Reading a minibinder interface on a bacterial Mut7-C protein

A tryptophan stands on one helix of this target, with arginines on one side and a patch of leucines on the other. The target is a bacterial Mut7-C RNAse domain-containing protein, possibly a single domain of it, and the binder is an 89-residue minibinder.

Target sequence: MSKADVHKKKGFIADAMLGRLARWMRFLGYDVLYCRDIDDRELVRTARAEDRILLTRDRELTKRFSVSHLLIRSEDVREQLKEVLSAFPGDRSERRCMQCNTPIRDIRKREVEGLVPEYVYLHNSRFQQCPRCGRIYWEGSHTENISRLLRELGGDLEMD

Starting binder: MNLEEFKERAREVIEDAAAEEAKYMSPEEVAEELEYFEDAYKFFVDILEKALKRTDDEATREELYEKYLPLFKELIDQFASQAFQPRNQ

A model of the two together, with the target as the first chain:
Amino acid sequence: MSKADVHKKKGFIADAMLGRLARWMRFLGYDVLYCRDIDDRELVRTARAEDRILLTRDRELTKRFSVSHLLIRSEDVREQLKEVLSAFPGDRSERRCMQCNTPIRDIRKREVEGLVPEYVYLHNSRFQQCPRCGRIYWEGSHTENISRLLRELGGDLEMD
Amino acid sequence: MNLEEFKERAREVIEDAAAEEAKYMSPEEVAEELEYFEDAYKFFVDILEKALKRTDDEATREELYEKYLPLFKELIDQFASQAFQPRNQ
Repeated sequence: MSKADVHKKKGFIADAMLGRLARWMRFLGYDVLYCRDIDDRELVRTARAEDRILLTRDRELTKRFSVSHLLIRSEDVREQLKEVLSAFPGDRSERRCMQCNTPIRDIRKREVEGLVPEYVYLHNSRFQQCPRCGRIYWEGSHTENISRLLRELGGDLEMD
Repeated sequence: MNLEEFKERAREVIEDAAAEEAKYMSPEEVAEELEYFEDAYKFFVDILEKALKRTDDEATREELYEKYLPLFKELIDQFASQAFQPRNQ
């Protein structure tokens, strides 16, 4: 109980223009809220209420409202992800559902038989599922290597 | 393999995944997934080009192509696998 609870991970909320960024961040384990039709006041209200960092490209929004934010400068999602990885390299946890932002949970391999391509089933032993939408994920031998490789966009790691 | 061959094979991975998704998804849904596949492609090419600049050794360069292509395929397969998953209703 003691020191495990002193670390808090930052949560995020992305404005309507950053949906692609949000999905990639969820793949990498960031907690990111996204709603395409949310207005600015509700966006800021939610960020404040849940102590989330607002991801936005709208400089005027950040001047109108006092809110913790990261101003995303690039229009290109590759560069956007680099900006996040550079600013918040350690604010990740277990992967989240790319669709729902829900923490994915372990599921028995037998339960996914017939729900994923057979080569995925045969070559992987650990599977996870979103409890909200049912999407299935897995921990293959390459999954950590993929995550490590993508983090090189932020300049944090080199692949061996 | 060389960088141009890597790019060709990576695009074949995308095309195969999109063709498979088209069996289960609307054209608009497939087009949305293609955006993420293109993102993955751009990420991998960027990272691979940086790694290639660090070495002139042909054996090391060959190892990079052999390492990265299966990783790219696994990433695309993880995105494409949603065509086989139940949707929350």

The binder's second and third helices meet around that tryptophan, the target's Trp24. Every structure and outcome here is computed, so each verdict reflects a prediction and never an assay. Each variant is built on and compared with the reference, the best design so far. Substitutions are always in the binder, and the partners they touch belong to the target.

1. This variant changes glutamate 33 to methionine, aspartate 39 to asparagine and phenylalanine 84 to tyrosine. Glu33 forms a salt bridge with Arg23, and Phe84 rests on Pro117. Asp39 pairs with Arg20, hydrogen-bonds to Trp24 and touches Val77. Does the association become less stable? Yes, it is predicted to be far less stable, with no reliable placement of the binder. Removing negative charge opposite the arginines may be responsible, though no substitution is tested alone.

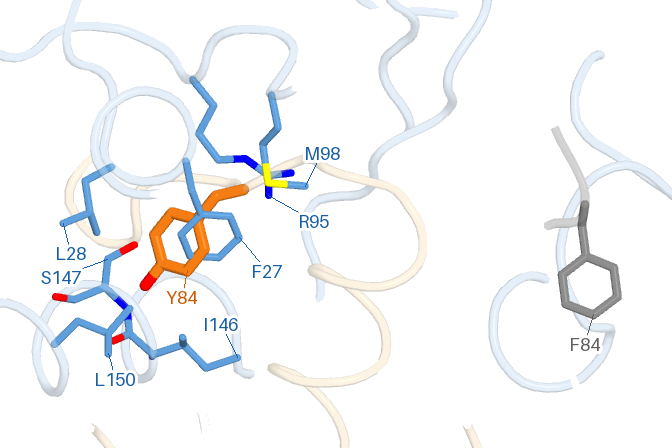
Phenylalanine 84 to tyrosine, overlaid on the reference pose with target Phe27, Met98 and Ile146; close-ups show old side chains gray, new ones orange and target residues blue. Throughout, dashed lines are the polar contacts of just the one model drawn; the discussion ignores those that don't recur across predictions.

2. Next come aspartate 39 to glutamate and leucine 75 to glutamine. Asp39 links Arg20 and Trp24, while Leu75 lies against Trp24, Phe27 and Ile146. What is the effect on binding? Predicted binding suffers greatly, and the pose becomes uncertain. Glutamate keeps the charge but may overreach, and glutamine brings a polar group to a greasy surface. Either could explain the loss.

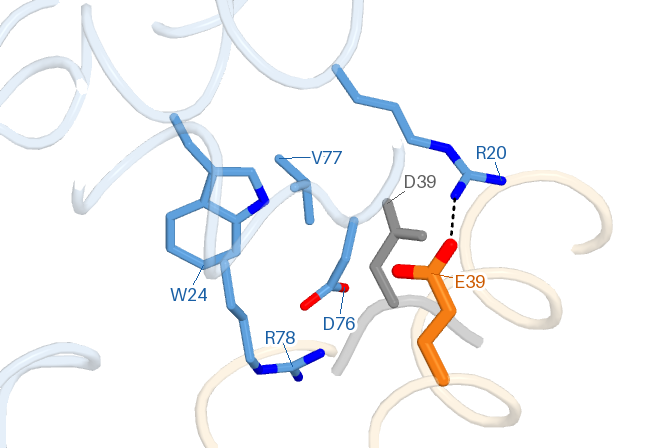
Aspartate 39 to glutamate, with target Arg20, Trp24 and Val77.

3. The substitutions are aspartate 39 to phenylalanine, alanine 40 to arginine and serine 81 to leucine. Asp39 and Ala40 both touch Trp24, and Ser81 touches Trp138. Is binding strength sacrificed? Yes, predicted strength falls sharply, and no dependable complex emerges. Larger side chains may crowd Trp24, and phenylalanine cannot keep the salt bridge to Arg20.

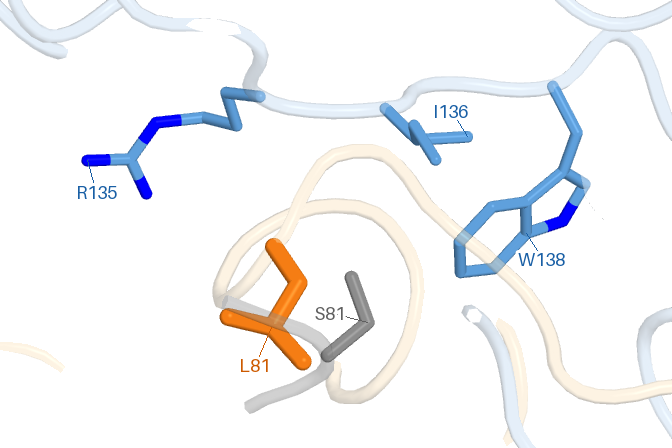
Serine 81 to leucine, overlaid on the reference pose with target Arg135, Ile136 and Trp138.

4. This variant takes tyrosine 36 to tryptophan and lysine 67 to alanine. Tyr36 lies across Arg20, Arg23 and Trp24, while Lys67 only grazes Asp160. Is it an upgrade? No, the prediction is a sideways move, and the reference stays. Trp36 keeps Arg23 and Trp24 and trades Arg20 for Met98, while Ala67 makes no lasting contact. One aromatic ring apparently stands in for another.

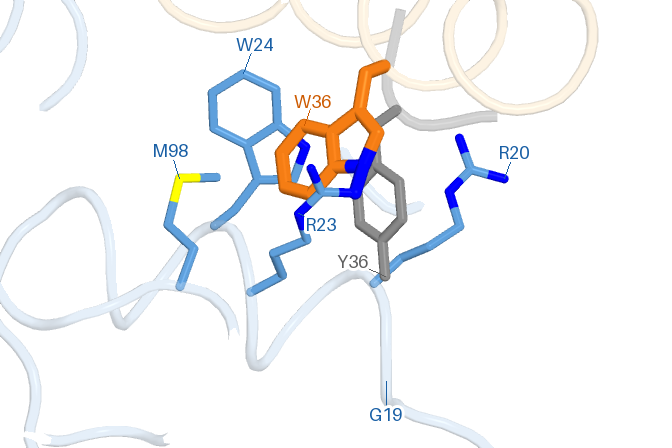
Tyrosine 36 to tryptophan, with target Arg20, Arg23, Trp24 and Met98.

5. Here the changes are glutamate 33 to histidine and tyrosine 36 to phenylalanine. Glu33 pairs with Arg23, which Tyr36 also touches along with Arg20 and Trp24. How is binding affected? Hardly at all in the prediction, so neither change is kept. His33 has no steady partner, and Phe36 meets Arg23, Trp24 and Met98. Both the salt bridge and the tyrosine hydroxyl seem dispensable.

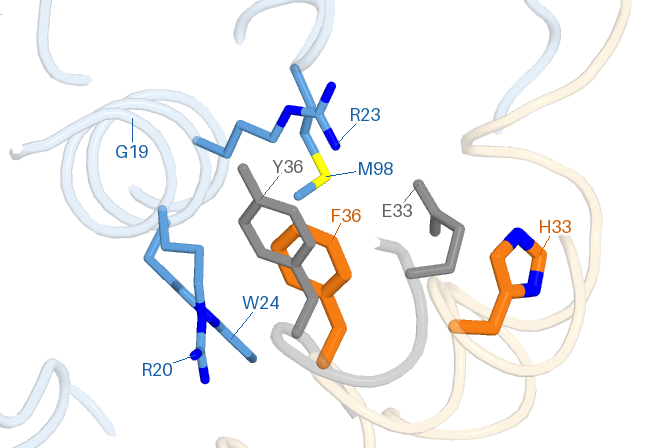
Tyrosine 36 to phenylalanine and glutamate 33 to histidine, with target Arg20, Arg23, Trp24 and Met98.

6. The next pair is aspartate 39 to tyrosine and asparagine 88 to serine. Asp39 engages Arg20, Trp24 and Val77. Asn88, in the binder's tail, touches Cys133 and hydrogen-bonds to the backbone of Arg132. Does the complex lose stability? Yes, modelled stability drops steeply, leaving no trustworthy pose. A bulky, neutral ring probably substitutes poorly for the small acid, although the tail change may contribute.

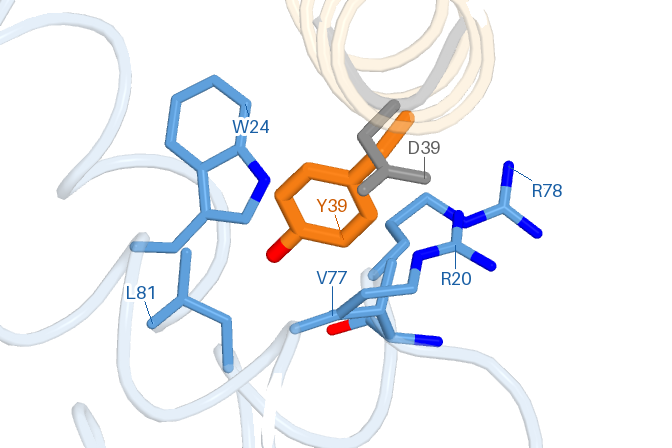
Aspartate 39 to tyrosine, overlaid on the reference pose with target Arg20, Trp24 and Val77.

7. This variant combines glutamate 35 to alanine, tyrosine 36 to lysine and phenylalanine 43 to tyrosine. Glu35 pairs with Arg20, and Tyr36 covers Arg20, Arg23 and Trp24. Phe43 nestles among Trp24, Val77, Arg78, Leu81, Leu150 and Leu153. What does this do to binding? Predicted binding is far worse, and the binder finds no convincing position. Plausible causes include the lost salt bridge, a positive charge beside arginines and a hydroxyl in a largely nonpolar pocket.

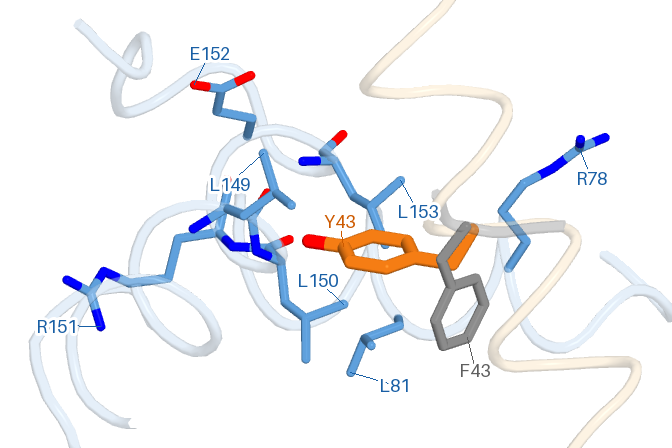
Phenylalanine 43 to tyrosine, overlaid on the reference pose with target Arg78, Leu81, Leu150 and Leu153.

8. Now take aspartate 39 to tryptophan and proline 70 to leucine. Asp39 bridges Arg20 and Trp24, whereas Pro70 just brushes His142. Does this cost binding strength? Yes, the predicted cost is large, and the pose is unreliable. Replacing proline could reshape the binder's third helix, but every variant that replaces Asp39 has fared badly, suggesting that both its size and its charge matter.

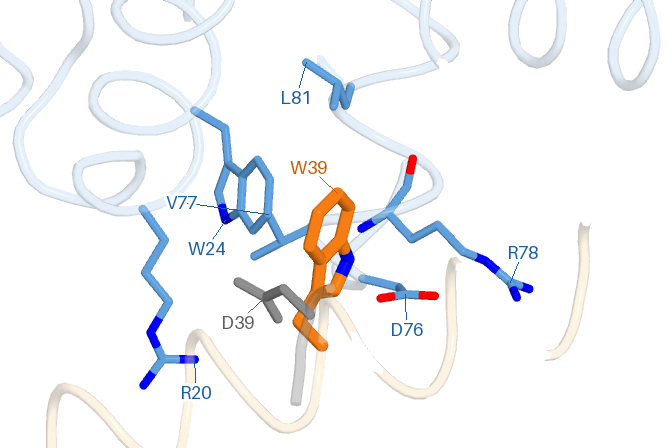
Aspartate 39 to tryptophan, with target Arg20, Trp24, Val77 and Arg78.

9. The substitutions are aspartate 77 to leucine, glutamine 85 to tyrosine and asparagine 88 to aspartate. Asp77 skims Tyr119 and Trp138. Gln85 touches Arg135 and hydrogen-bonds to the Ile136 backbone, and Asn88 meets Arg132 and Cys133. Does this improve on the reference? No, predicted binding is about level, and the reference stands. Leu77 settles against Tyr119 and Tyr85 against Arg135, while Asp88 loses its partners. The tail's hydrogen bonds may matter little, or the new packing may offset their loss.

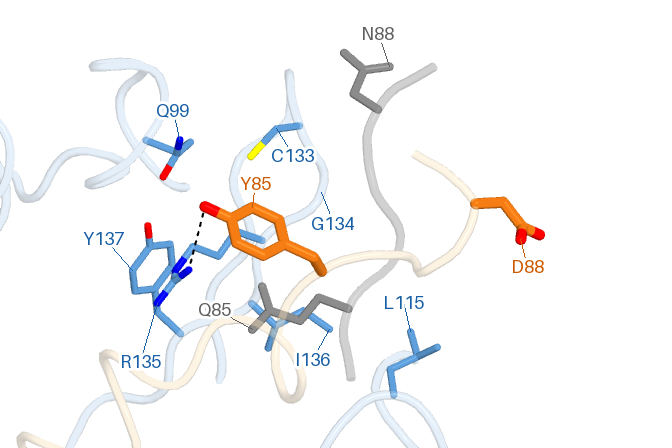
Glutamine 85 to tyrosine and asparagine 88 to aspartate, with target Cys133, Arg135 and Ile136.

10. This variant changes lysine 50 to arginine and serine 81 to glutamine. Lys50 sits near the like-charged Lys82, and Ser81 touches Trp138. How does binding respond? Positively, by prediction, and this becomes the reference. Arg50 remains near Lys82 but hydrogen-bonds to the Glu152 backbone. Gln81 lies along Tyr137 and Trp138 and hydrogen-bonds to the Trp138 backbone. Reaching the target's main chain probably helps, though the credit cannot be divided.

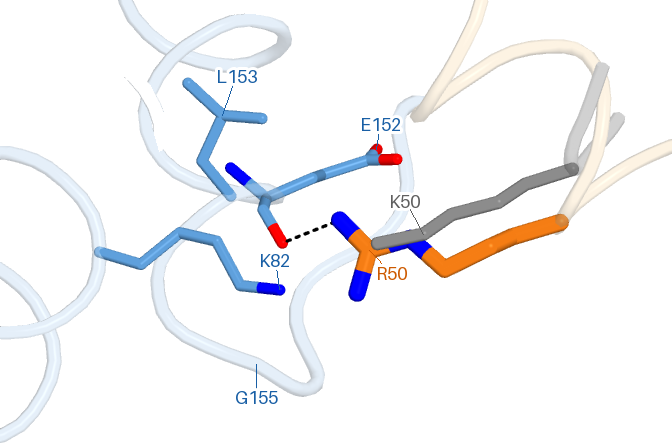
Lysine 50 to arginine, with target Lys82, Glu152 and Leu153.

11. Next are aspartate 46 to glutamate and glutamine 78 to isoleucine. In the current reference, Asp46 pairs with the target's Arg78, while the binder's Gln78 touches Phe27 and hydrogen-bonds to Thr143. Is the association destabilised? No, it is predicted to become more stable, and both substitutions carry forward. Glu46 forms salt bridges with Arg78 and Lys82 and touches Leu153, despite the nearby negative charge of Glu79. Ile78 keeps Phe27 without the hydrogen bond, and the binder's Gln81 loses its backbone bond. The longer acid and the nonpolar partner for Phe27 may outweigh those losses.

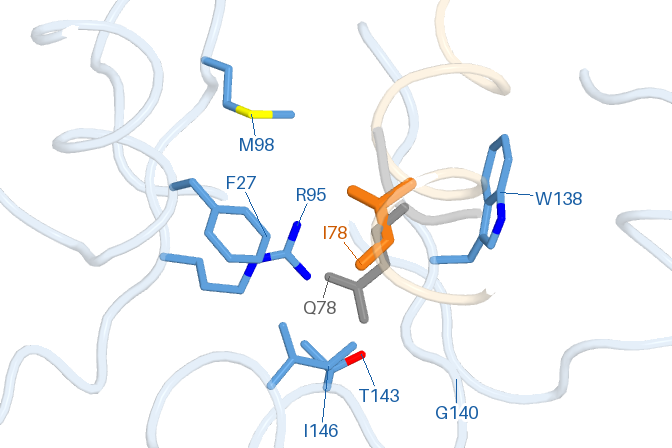
Glutamine 78 to isoleucine, with target Phe27, Met98, Trp138 and Thr143.

12. This variant makes the changes isoleucine 47 to leucine, lysine 73 to histidine and glutamine 82 to asparagine. Ile47 meets Leu149, Leu150 and Leu153, and Lys73 has no steady partner. Gln82 touches Tyr137 and has a backbone hydrogen bond with Arg135. What is the effect on binding? Predicted binding improves, making this the new reference. Leu47 keeps the leucines and adds Glu152, Asn82 hydrogen-bonds to Arg135, and His73 makes no lasting contact. The binder's Gln81 regains its bond to the Trp138 backbone. A closer fit in either region could explain the gain.

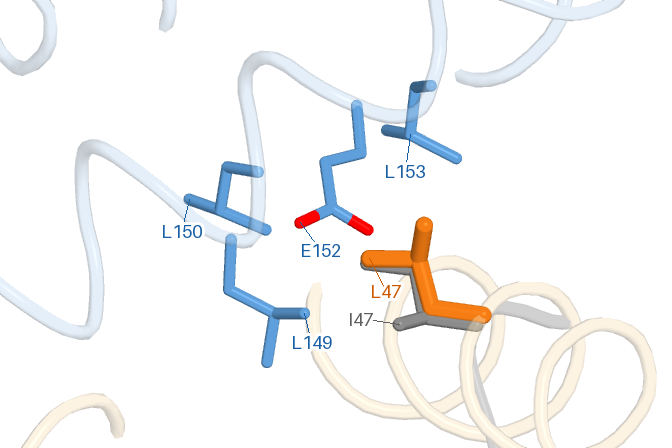
Isoleucine 47 to leucine, with target Leu149, Leu150, Glu152 and Leu153.

13. Consider leucine 71 to glutamine and glutamine 81 to histidine. Leu71 rests against His142 and Ile146, while Gln81 lines Tyr137 and Trp138 and bonds to the latter's backbone. Is strength given up? Yes, a great deal in the prediction, and no credible pose remains. Glutamine may suit Ile146 poorly, and histidine may miss the backbone bond.

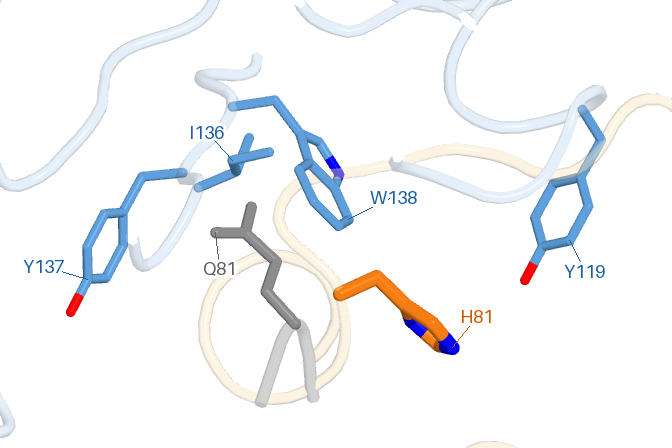
Glutamine 81 to histidine, overlaid on the reference pose with target Tyr137 and Trp138.

14. The substitutions are phenylalanine 44 to glutamate and glutamine 81 to phenylalanine. Phe44 covers Leu149 and Leu150, and Gln81 holds Tyr137 and Trp138. Is this an upgrade? No, it is a large predicted downgrade, with the binder's placement in doubt. Burying a charge against leucines is likely costly, and a phenylalanine side chain cannot hydrogen-bond to Trp138. Their separate effects are unknown.

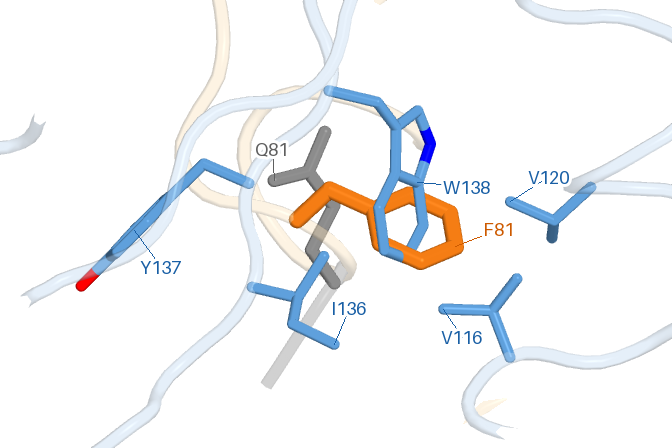
Glutamine 81 to phenylalanine, overlaid on the reference pose with target Ile136, Tyr137 and Trp138.

15. This variant takes lysine 42 to alanine and phenylalanine 43 to methionine. Lys42 grazes Arg78, and Phe43 fills the pocket lined by Trp24, Val77, Arg78, Leu81, Leu150 and Leu153. How is binding affected? It is predicted to change little, so the reference stays. Ala42 still grazes Arg78, and Met43 keeps all those partners except Val77. The pocket seems to accept a flexible nonpolar chain in place of a ring.

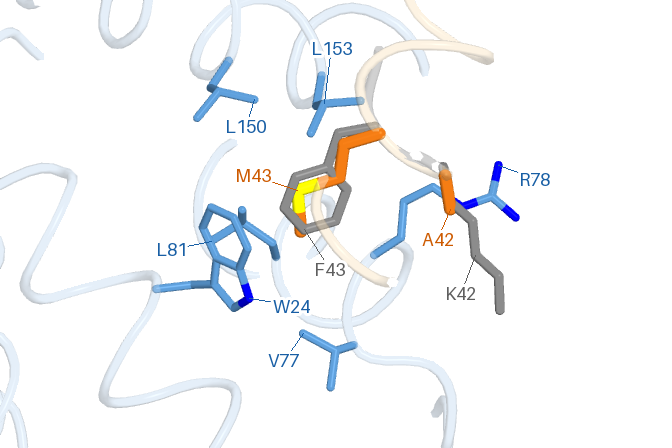
Phenylalanine 43 to methionine and lysine 42 to alanine, with target Trp24, Val77, Leu81, Leu150 and Leu153.

The best design is variant 12, which also carries the substitutions of variants 10 and 11. It is predicted to bind far better than the start, with a confidently modelled interface.

Final binder: MNLEEFKERAREVIEDAAAEEAKYMSPEEVAEELEYFEDAYKFFVELLERALKRTDDEATREELYEKYLPLFHELIDIFAQNAFQPRNQ

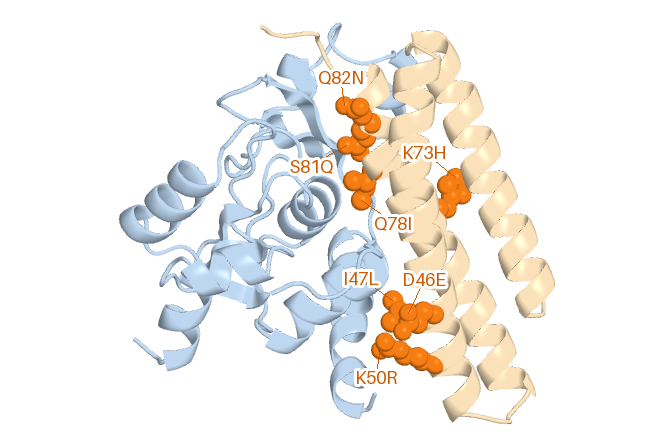
The whole final complex, with the target pale blue, the binder pale orange and side chains that differ from the start as orange spheres.

What does this target want? The predictions favor a nonpolar centre over its Trp24, Phe27 and leucine patch, supplied by binder Phe43 (or methionine), Phe44, Leu47, Leu71, Leu75, Ile78 and Phe79. Beside the target's Trp24, they favor aspartate at binder position 39, the small alanine at 40 and an aromatic ring at 36. Around the edge, they favor binder Glu46 facing Arg78 and Lys82, Arg50 reaching the Glu152 backbone and Asp156, Gln81 bonded to the Trp138 backbone, and Asn82 bonded to Arg135.

Binder Glu33 and the tail appear more forgiving. The predictions argue against replacing binder Asp39, crowding the target's Trp24, putting polar or charged groups into the nonpolar centre, and placing a ring at binder position 81. Because every variant combines substitutions, each of these preferences remains an inference.